Tuning a nanobody against a Synechococcus UPF0033 protein

A beta strand, the end of a neighbouring helix and the loop between them form most of the surface that this nanobody covers. They belong to our target, a UPF0033 domain-containing protein from Synechococcus. Every structure and verdict here comes from computation, with nothing measured at the bench.

Target sequence: MPLDLRGTPCPLNLIRTRLALEKLSAGSTLVVQLDGGEPDQLVGESLRTSSDVGALERAQQPDGSVTFSITRA

Starting nanobody: QLQLQESGPGLVKPSETLSLTCTVSGGSVLDDGYRGGWIRQPPGKGLEWIGHIKEEGKTNYNPSLENRVTISVDTSKNQFSLKLSSVTAADTAVYYCARNIFIDIGHPSSNSGYRGQGTLVTVSS

A model of the two together, with the target as the first chain:
């Protein structure tokens, strides 16, 4: 089930993303929706370097928001 | 500029071992902060993380596959590899090797330093 964090500022959006990811078993996927700009950049950078992330897929939406599909390592 | 390329057989018989190699060029296979990973995408389905190996040789595997998977590294050849044993038709997928596992659908060129182009492996008699 997607976690919609549009409208949620940094760093709260990152905190909520990490907490949701921690609840998943390894191999399960979390979908997160974020505002474009700073949330996209900062949350994305953290996810790309996290040892808890096994796979990460980013898709920019027509409205400027982004979707990250995050597979727990 | 770092590049990753998958290689291996495209057809594997049921019950046999799927074996793939990822060759890394333009950089080292396991630099600080990097990992050698494998992901796959079964037809019509989303990405599935298989596992990864880190610079100290430690592996981390998807629990759904862990008893069938081995990931290893050969630093002298700048390669890391995947072996998936006892395959069935459910293991048919496009297999990708990856470093910091990242796919940007909106900017495909930004993926070139992070994952290979993928190789289809079909499990069939």
């Amino acid at each position: 089930m997607p976690l919609d964090l549009r409208g949620t500022p940094c760093p709260l959006n990152l905190i909520r993303t990490r907490l949701a990811l921690e609840k998943l078993s390894a191999g399960s996927t979390l979908v997160v929706q974020l505002d474009g700009g700073e949330p996209d950049q900062l949350v994305g950078e953290s996810l790309r370097t996290s040892s808890d992330v096994g796979a990460l897929e980013r898709a920019q939406q027509p409205d400027g928001s982004v979707t990250f599909s995050i597979t727990r390592a | 500029q770092l590049q990753l390329q998958e290689s291996g057989p495209g057809l594997v018989k049921p019950s046999e071992t799927l074996s793939l190699t990822c060759t890394v060029s333009g950089g080292s296979v396991l630099d600080d902060g990097y990992r050698g990973g494998w992901i796959r995408q079964p037809p019509g389905k989303g990405l599935e993380w298989i596992g990864h190996i880190k610079e100290e040789g430690k592996t981390n595997y998807n629990p759904s596959l862990e008893n069938r998977v081995t990931i290893s590294v050969d630093t002298s050849k700048n390669q890391f590899s995947l072996k998936l044993s006892s395959v069935t038709a459910a293991d048919t997928a496009v297999y990708y090797c990856a470093r910091n596992i990242f796919i940007d659908i909106g900017h495909p060129s930004s993926n070139s330093g992070y994952r290979g182009q993928g190789t289809l492996v079909t499990v069939s008699s």

Residues are numbered sequentially along each chain, not by an antibody scheme. Each round mutates the baseline, the best design so far. We begin with a nanobody that cannot be placed on the target with confidence.

Round 1. Does I101G with I105L favour or disfavour binding?

Prediction: It favours binding. The nanobody now has a defined pose. In its CDR3 loop, Gly101 grazes target Gly54, Ala55 and Leu56, while Leu105 rests against target Glu57. Losing a side chain may let the loop approach the strand, though neither mutation is tested alone. Both join the baseline.

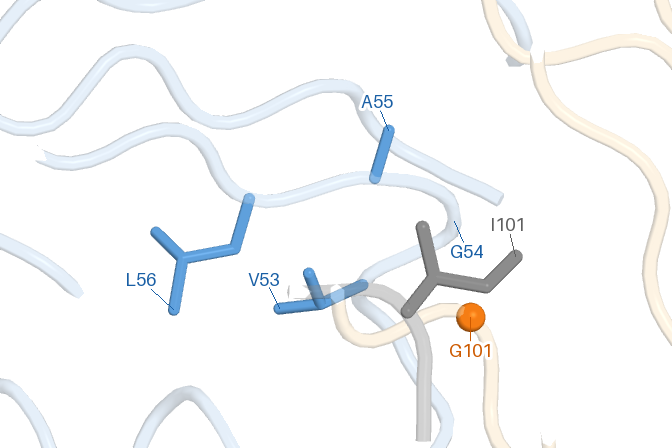
I101G beside target Gly54, Ala55 and Leu56, with the old side chain gray, the new residue orange and the target blue. Here and below, any dashes link polar atoms that lie close in one sampled model; the description keeps to bonds found in a majority of the models.

Round 2. Is the G101H, F102Y variant better, worse or a tie?

Prediction: Worse. In the baseline, binder Gly101 skims the strand and Phe102 leans on target Arg48 and Leu56. The variant has no reliable placement, perhaps because histidine needs room that glycine does not.

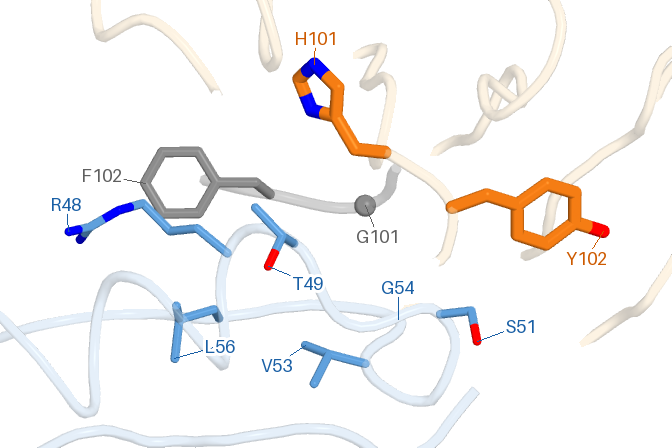
G101H and F102Y laid onto the baseline pose, near target Arg48, Gly54 and Leu56.

Round 3. Is F102Y with D104L a gain or a loss for binding?

Prediction: Seemingly a loss. The pose again becomes uncertain. Binder Asp104 lies against target Arg58 in the baseline, and leucine cannot complement that positive charge, although the tyrosine may also contribute to the result.

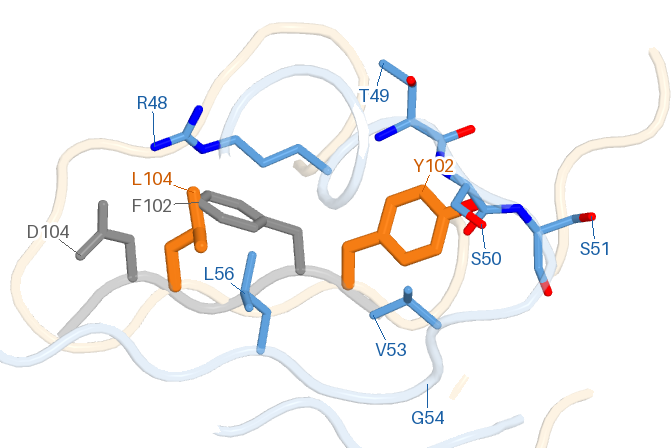
F102Y and D104L, with target Arg48, Val53 and Leu56.

Round 4. Do G101E and F102L make a better, worse or equivalent binder?

Prediction: A far worse binder. No dependable pose remains. Glutamate plausibly crowds the target strand, while leucine takes away the ring that covers target Arg48 and Leu56.

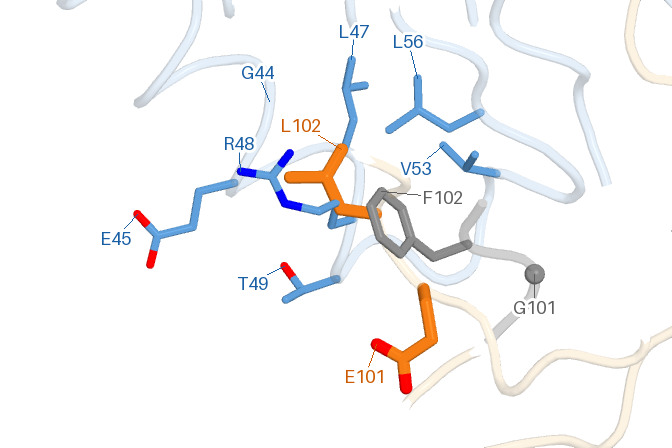
G101E and F102L laid onto the baseline pose, near target Arg48, Val53 and Leu56.

Round 5. Tighter or looser binding after K54N, F102Y and L105W?

Prediction: Much tighter. Binder Tyr102 keeps the old contacts with target Arg48 and Leu56 and also reaches Arg58. Binder Trp105 lies on target Glu57 as leucine does, but adds a hydrogen bond to it, something its ring NH allows, and pairs backbones with target Arg58. Binder position 54, in CDR2, makes no lasting contact before or after. The CDR3 changes look the likelier cause, but the credit cannot be divided. All three carry forward.

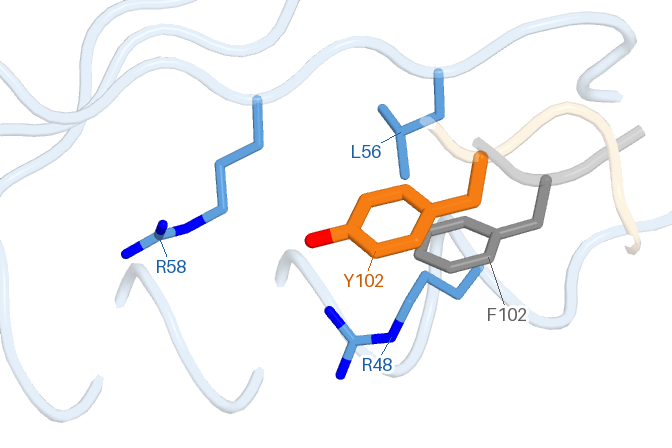
F102Y among target Arg48, Leu56 and Arg58.

Round 6. Does G101I favour or disfavour binding?

Prediction: It strongly disfavours binding. In the new baseline, binder Gly101 makes a backbone hydrogen bond with target Leu56. Restoring isoleucine is enough to leave the pose unresolved, which suggests that a branched side chain keeps the backbones apart.

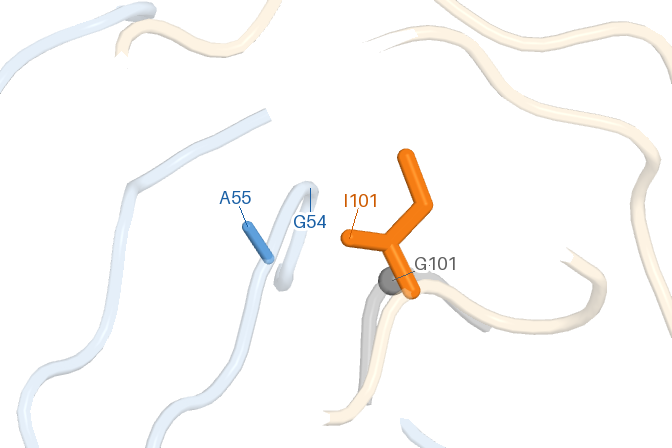
G101I with target Gly54 and Ala55.

Round 7. Better, worse or a tie for Y102K with D104Q?

Prediction: Far worse. The binder gives up the Tyr102 ring and the salt bridge from Asp104 to target Arg58, and no longer docks convincingly. Adding positive charge and removing negative charge probably suits this arginine-lined patch poorly.

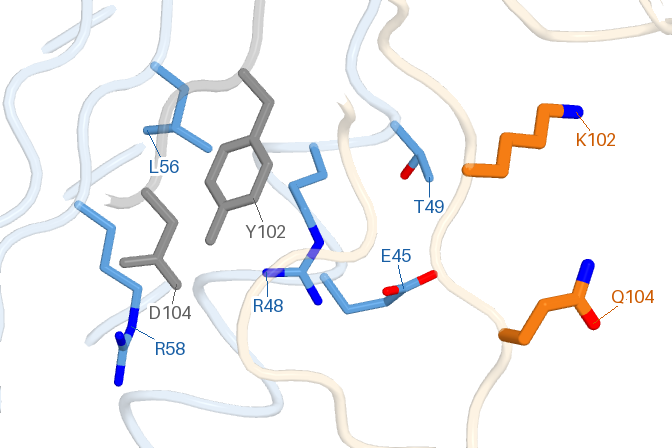
Y102K and D104Q laid onto the baseline pose, near target Arg48, Leu56 and Arg58.

Round 8. Do Y102L, W105K and G106S add up to a gain or a loss?

Prediction: Seemingly a large loss. Binder Lys105 trades tryptophan's hydrogen bond to target Glu57 for a salt bridge, and Ser106 newly reaches target Gln60. However, binder Leu102 falls short of target Arg58, and framework Trp49 loses its hydrogen bond to target Gly54 and its contact with Ala55. The new polar contacts apparently cannot replace the aromatic ones.

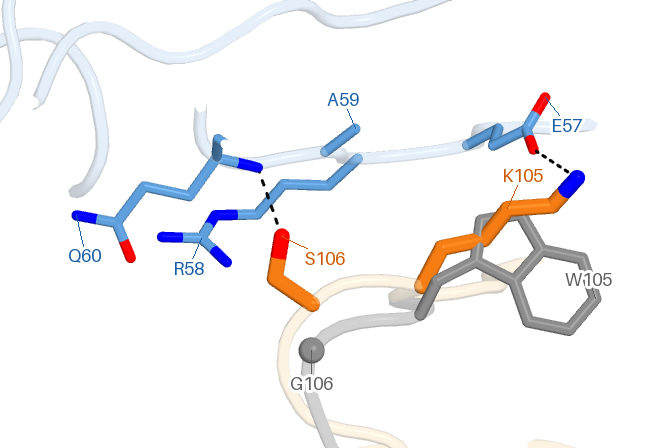
W105K and G106S along target Glu57 to Gln60.

Round 9. How does N100Y with Y102W rate: better binder, worse binder or equivalent?

Prediction: A much worse binder. In the baseline, binder Asn100 hydrogen bonds to the backbone of target Arg48, which Tyr102 also touches. The variant finds no convincing position, and the larger side chains may overfill the space beside the helix.

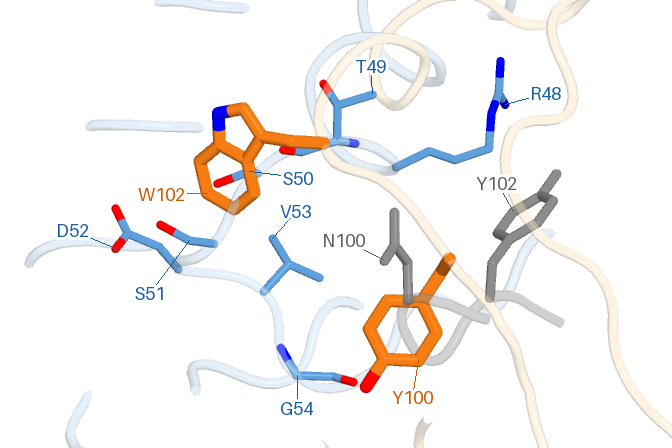
N100Y and Y102W laid onto the baseline pose, along target Arg48 to Gly54.

Round 10. Is binding tighter or looser with N60D, N100I and Y102K?

Prediction: Much looser. Binder Asn60, in CDR2, only brushes target Ala73. Isoleucine cannot reproduce asparagine's side-chain hydrogen bond to target Arg48, and lysine brings like charge near that arginine. Either could explain why the pose becomes unreliable.

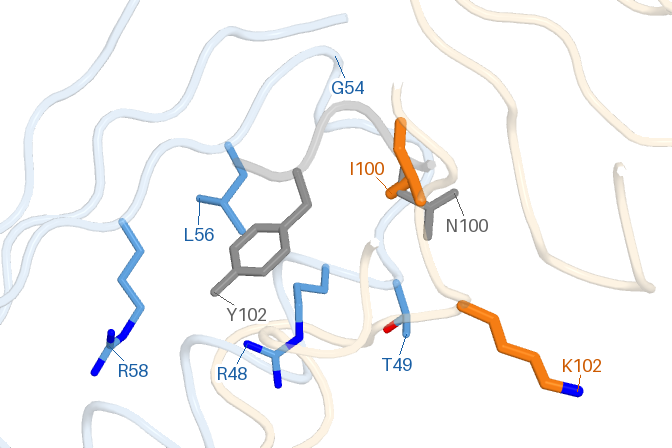
N100I and Y102K laid onto the baseline pose, near target Arg48, Leu56 and Arg58.

Round 11. Is binding favoured or disfavoured by D104L with W105F?

Prediction: Strongly disfavoured. Binder Leu104 settles on target Arg48 and Leu56, with no salt bridge to Arg58. Binder Phe105 keeps the backbone pairing and still covers target Glu57, but its ring cannot hydrogen bond. Binder Arg35 picks up target Ser51, yet framework Leu47 leaves target Glu57 and Trp49 loses the same contacts as in round 8. Hydrophobic contact alone seems insufficient here.

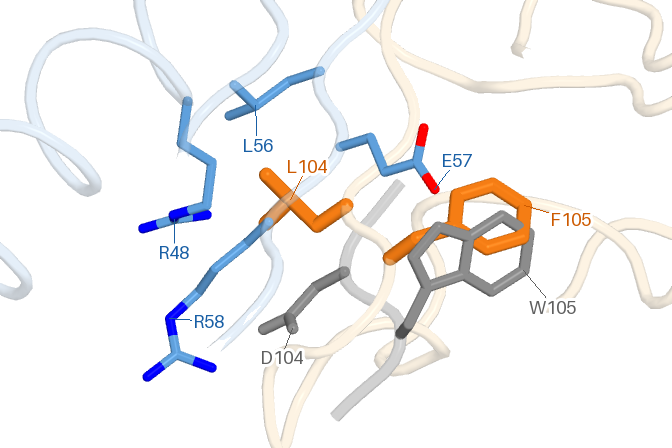
D104L and W105F with target Arg48, Leu56, Glu57 and Arg58, the old binder laid onto the new pose.

Round 12. Which tag fits N100Q with Y114Q: better, worse or tie?

Prediction: Worse, by a wide margin. Binder Asn100 and Tyr114 both engage target Arg48, from opposite ends of CDR3, and the variant cannot be placed reliably. Glutamine may be too long for the first role and a poor substitute for a flat ring in the second.

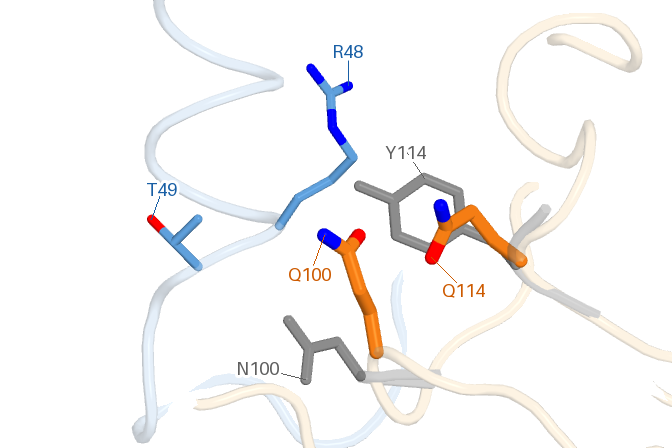
N100Q and Y114Q laid onto the baseline pose, beside target Arg48 and Thr49.

Round 13. Would D104G be a gain or a loss?

Prediction: Seemingly a heavy loss. The salt bridge to target Arg58 disappears, and glycine merely grazes target Leu56. Binder Ile103 also loses its backbone bond to Arg58, and Trp49 slips as before, while binder Arg35 gains target Ser51. This single mutation suggests that the aspartate helps align the wider interface.

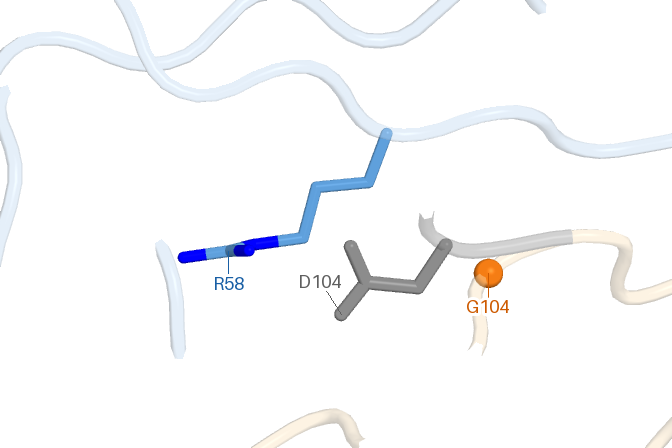
D104G with target Arg58.

Round 14. Does G106S give a better, worse or equivalent binder?

Prediction: A better binder. Binder Gly106 has no persistent partner, whereas serine rests against target Gln60 and hydrogen bonds to its backbone, a natural job for a small hydroxyl. This points to the other mutations as the trouble in round 8. Ser106 joins the baseline.

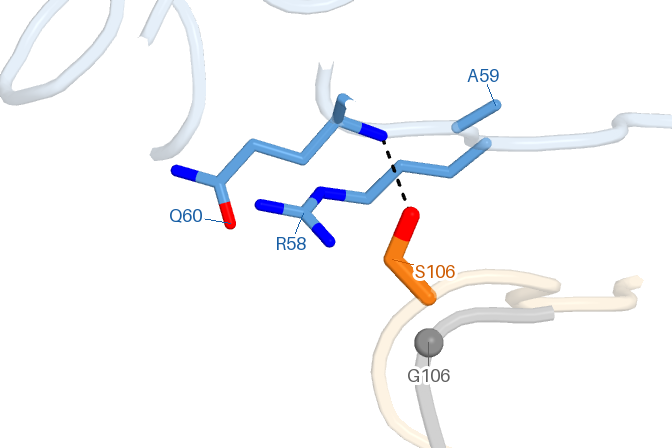
G106S beside target Arg58, Ala59 and Gln60.

Round 15. Tighter or looser after G101P and Y102R?

Prediction: Far looser. No trustworthy pose emerges. Proline lacks a backbone NH and restricts the chain, so it probably disrupts pairing with target Leu56. The new arginine would also face target Arg48 and Arg58, where tyrosine sits in the baseline.

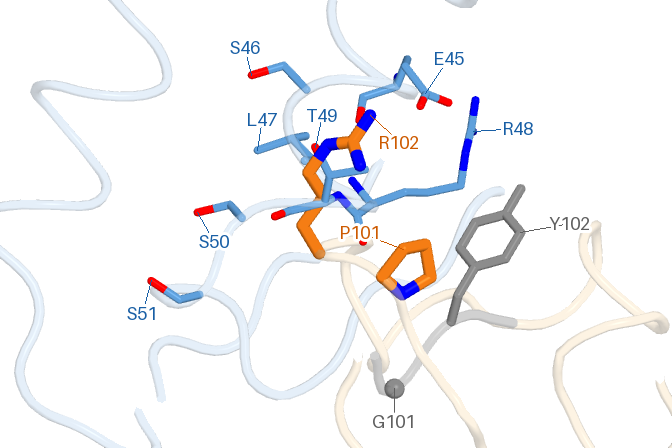
G101P and Y102R laid onto the baseline pose, along target Glu45 to Ser51.

Round 16. Do D31S and S110G favour or disfavour binding?

Prediction: They favour binding. Neither binder position, 31 in CDR1 or 110 in CDR3, holds a steady contact with the target before or after, so the contacts do not explain the gain. Both mutations are kept.

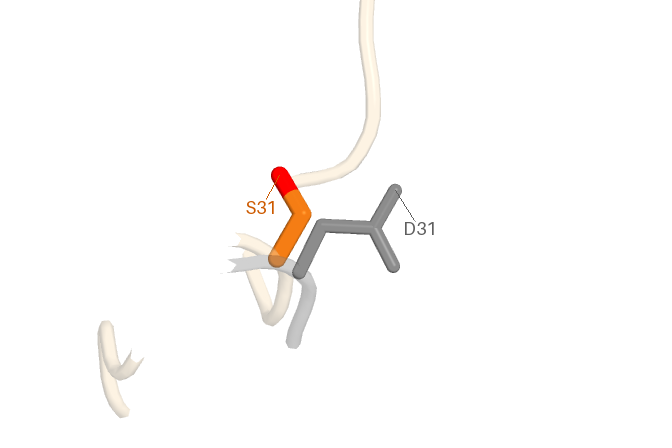
D31S, with no target residue close enough to draw.

Round 17. Is Y102M with S106T better, worse or a tie?

Prediction: Much worse. The nanobody shifts on the target. Its Met102 keeps target Arg48 but exchanges Leu56 and Arg58 for Val53 and Gly54. Its Thr106 leaves target Gln60 to hydrogen bond with Arg48 and touch Leu56, Glu57, Arg58 and Phe68. Binder Leu47, Ile103 and Asp104 find new partners, but Trp49 loses its bond to target Gly54 and its hold on Ala55 and Thr71. The original alignment appears to be worth more than the new contacts.

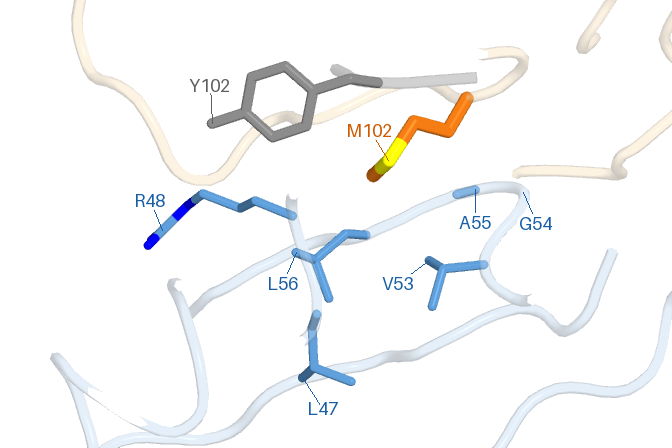
Y102M with target Arg48, Val53, Gly54 and Leu56, the old binder laid onto the new pose.

Round 18. Gain or loss from I103H with D104W?

Prediction: Seemingly a large loss. In the baseline, binder Ile103 pairs backbones with target Leu56 and Arg58, next to the Asp104 salt bridge. The variant's placement is uncertain. Losing that charge could be enough, judging by round 13, so histidine's part is unclear.

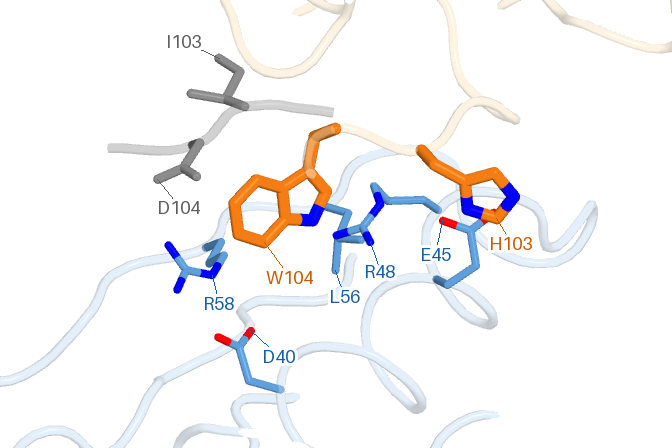
I103H and D104W laid onto the baseline pose, near target Arg48, Leu56 and Arg58.

Round 19. Does I103D make a better, worse or equivalent binder?

Prediction: A far worse binder. The nanobody no longer settles into a clear pose. Its Ile103 bonds to the target through the backbone, so no lost side-chain contact explains this. Isoleucine favours an extended strand much more than aspartate does, and may hold the loop in shape for pairing.

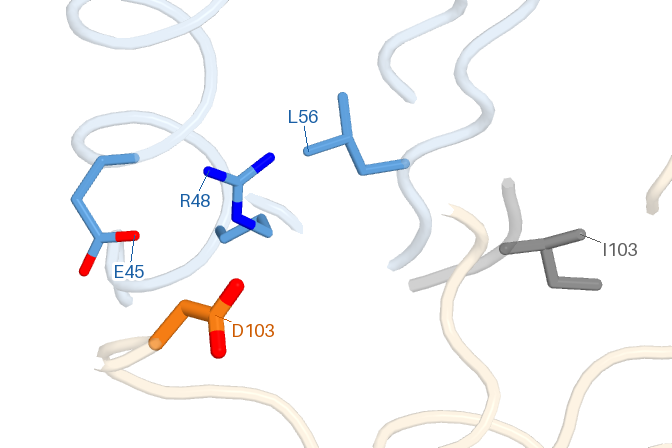
I103D laid onto the baseline pose, near target Glu45, Arg48 and Leu56.

The best design overall comes from round 16 and carries D31S, K54N, I101G, F102Y, I105W, G106S and S110G. It is predicted to be far better than the start, with a confidently modelled interface.

Final nanobody: QLQLQESGPGLVKPSETLSLTCTVSGGSVLSDGYRGGWIRQPPGKGLEWIGHINEEGKTNYNPSLENRVTISVDTSKNQFSLKLSSVTAADTAVYYCARNGYIDWSHPSGNSGYRGQGTLVTVSS

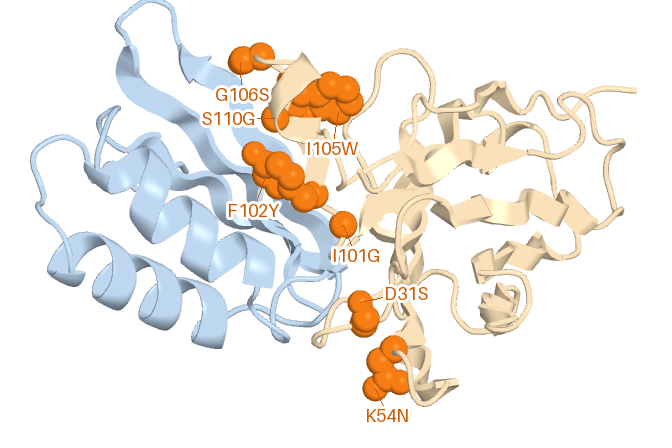
The final complex, with the target pale blue, the binder pale orange and side chains that differ from the start as orange spheres.

Against this target, the predictions favour a CDR3 that runs alongside the exposed strand, with binder positions 101, 103 and 105 making backbone hydrogen bonds to target Leu56 and Arg58. Single mutations support glycine at 101, probably for clearance, and isoleucine at 103, probably for shape. They also support aspartate at 104 to meet target Arg58, and serine at 106 to reach target Gln60.

The other preferences rest on combined mutations: tyrosine at binder position 102 to span target Arg48, Leu56 and Arg58, tryptophan at 105 to cover and hydrogen bond with target Glu57, and a short amide at 100 plus an aromatic ring at 114 for target Arg48. In the final model, binder His107 also bonds to target Arg58 and Gln60, while framework Leu47, Trp49 and Pro63 broaden the footprint.

The predictions argue against bulk or proline at binder position 101, positive charge or a non-aromatic side chain at 102, aspartate at 103 and loss of the acid at 104. They also disfavour changes that pull framework Trp49 away from target Gly54 and Ala55, even when new contacts appear elsewhere.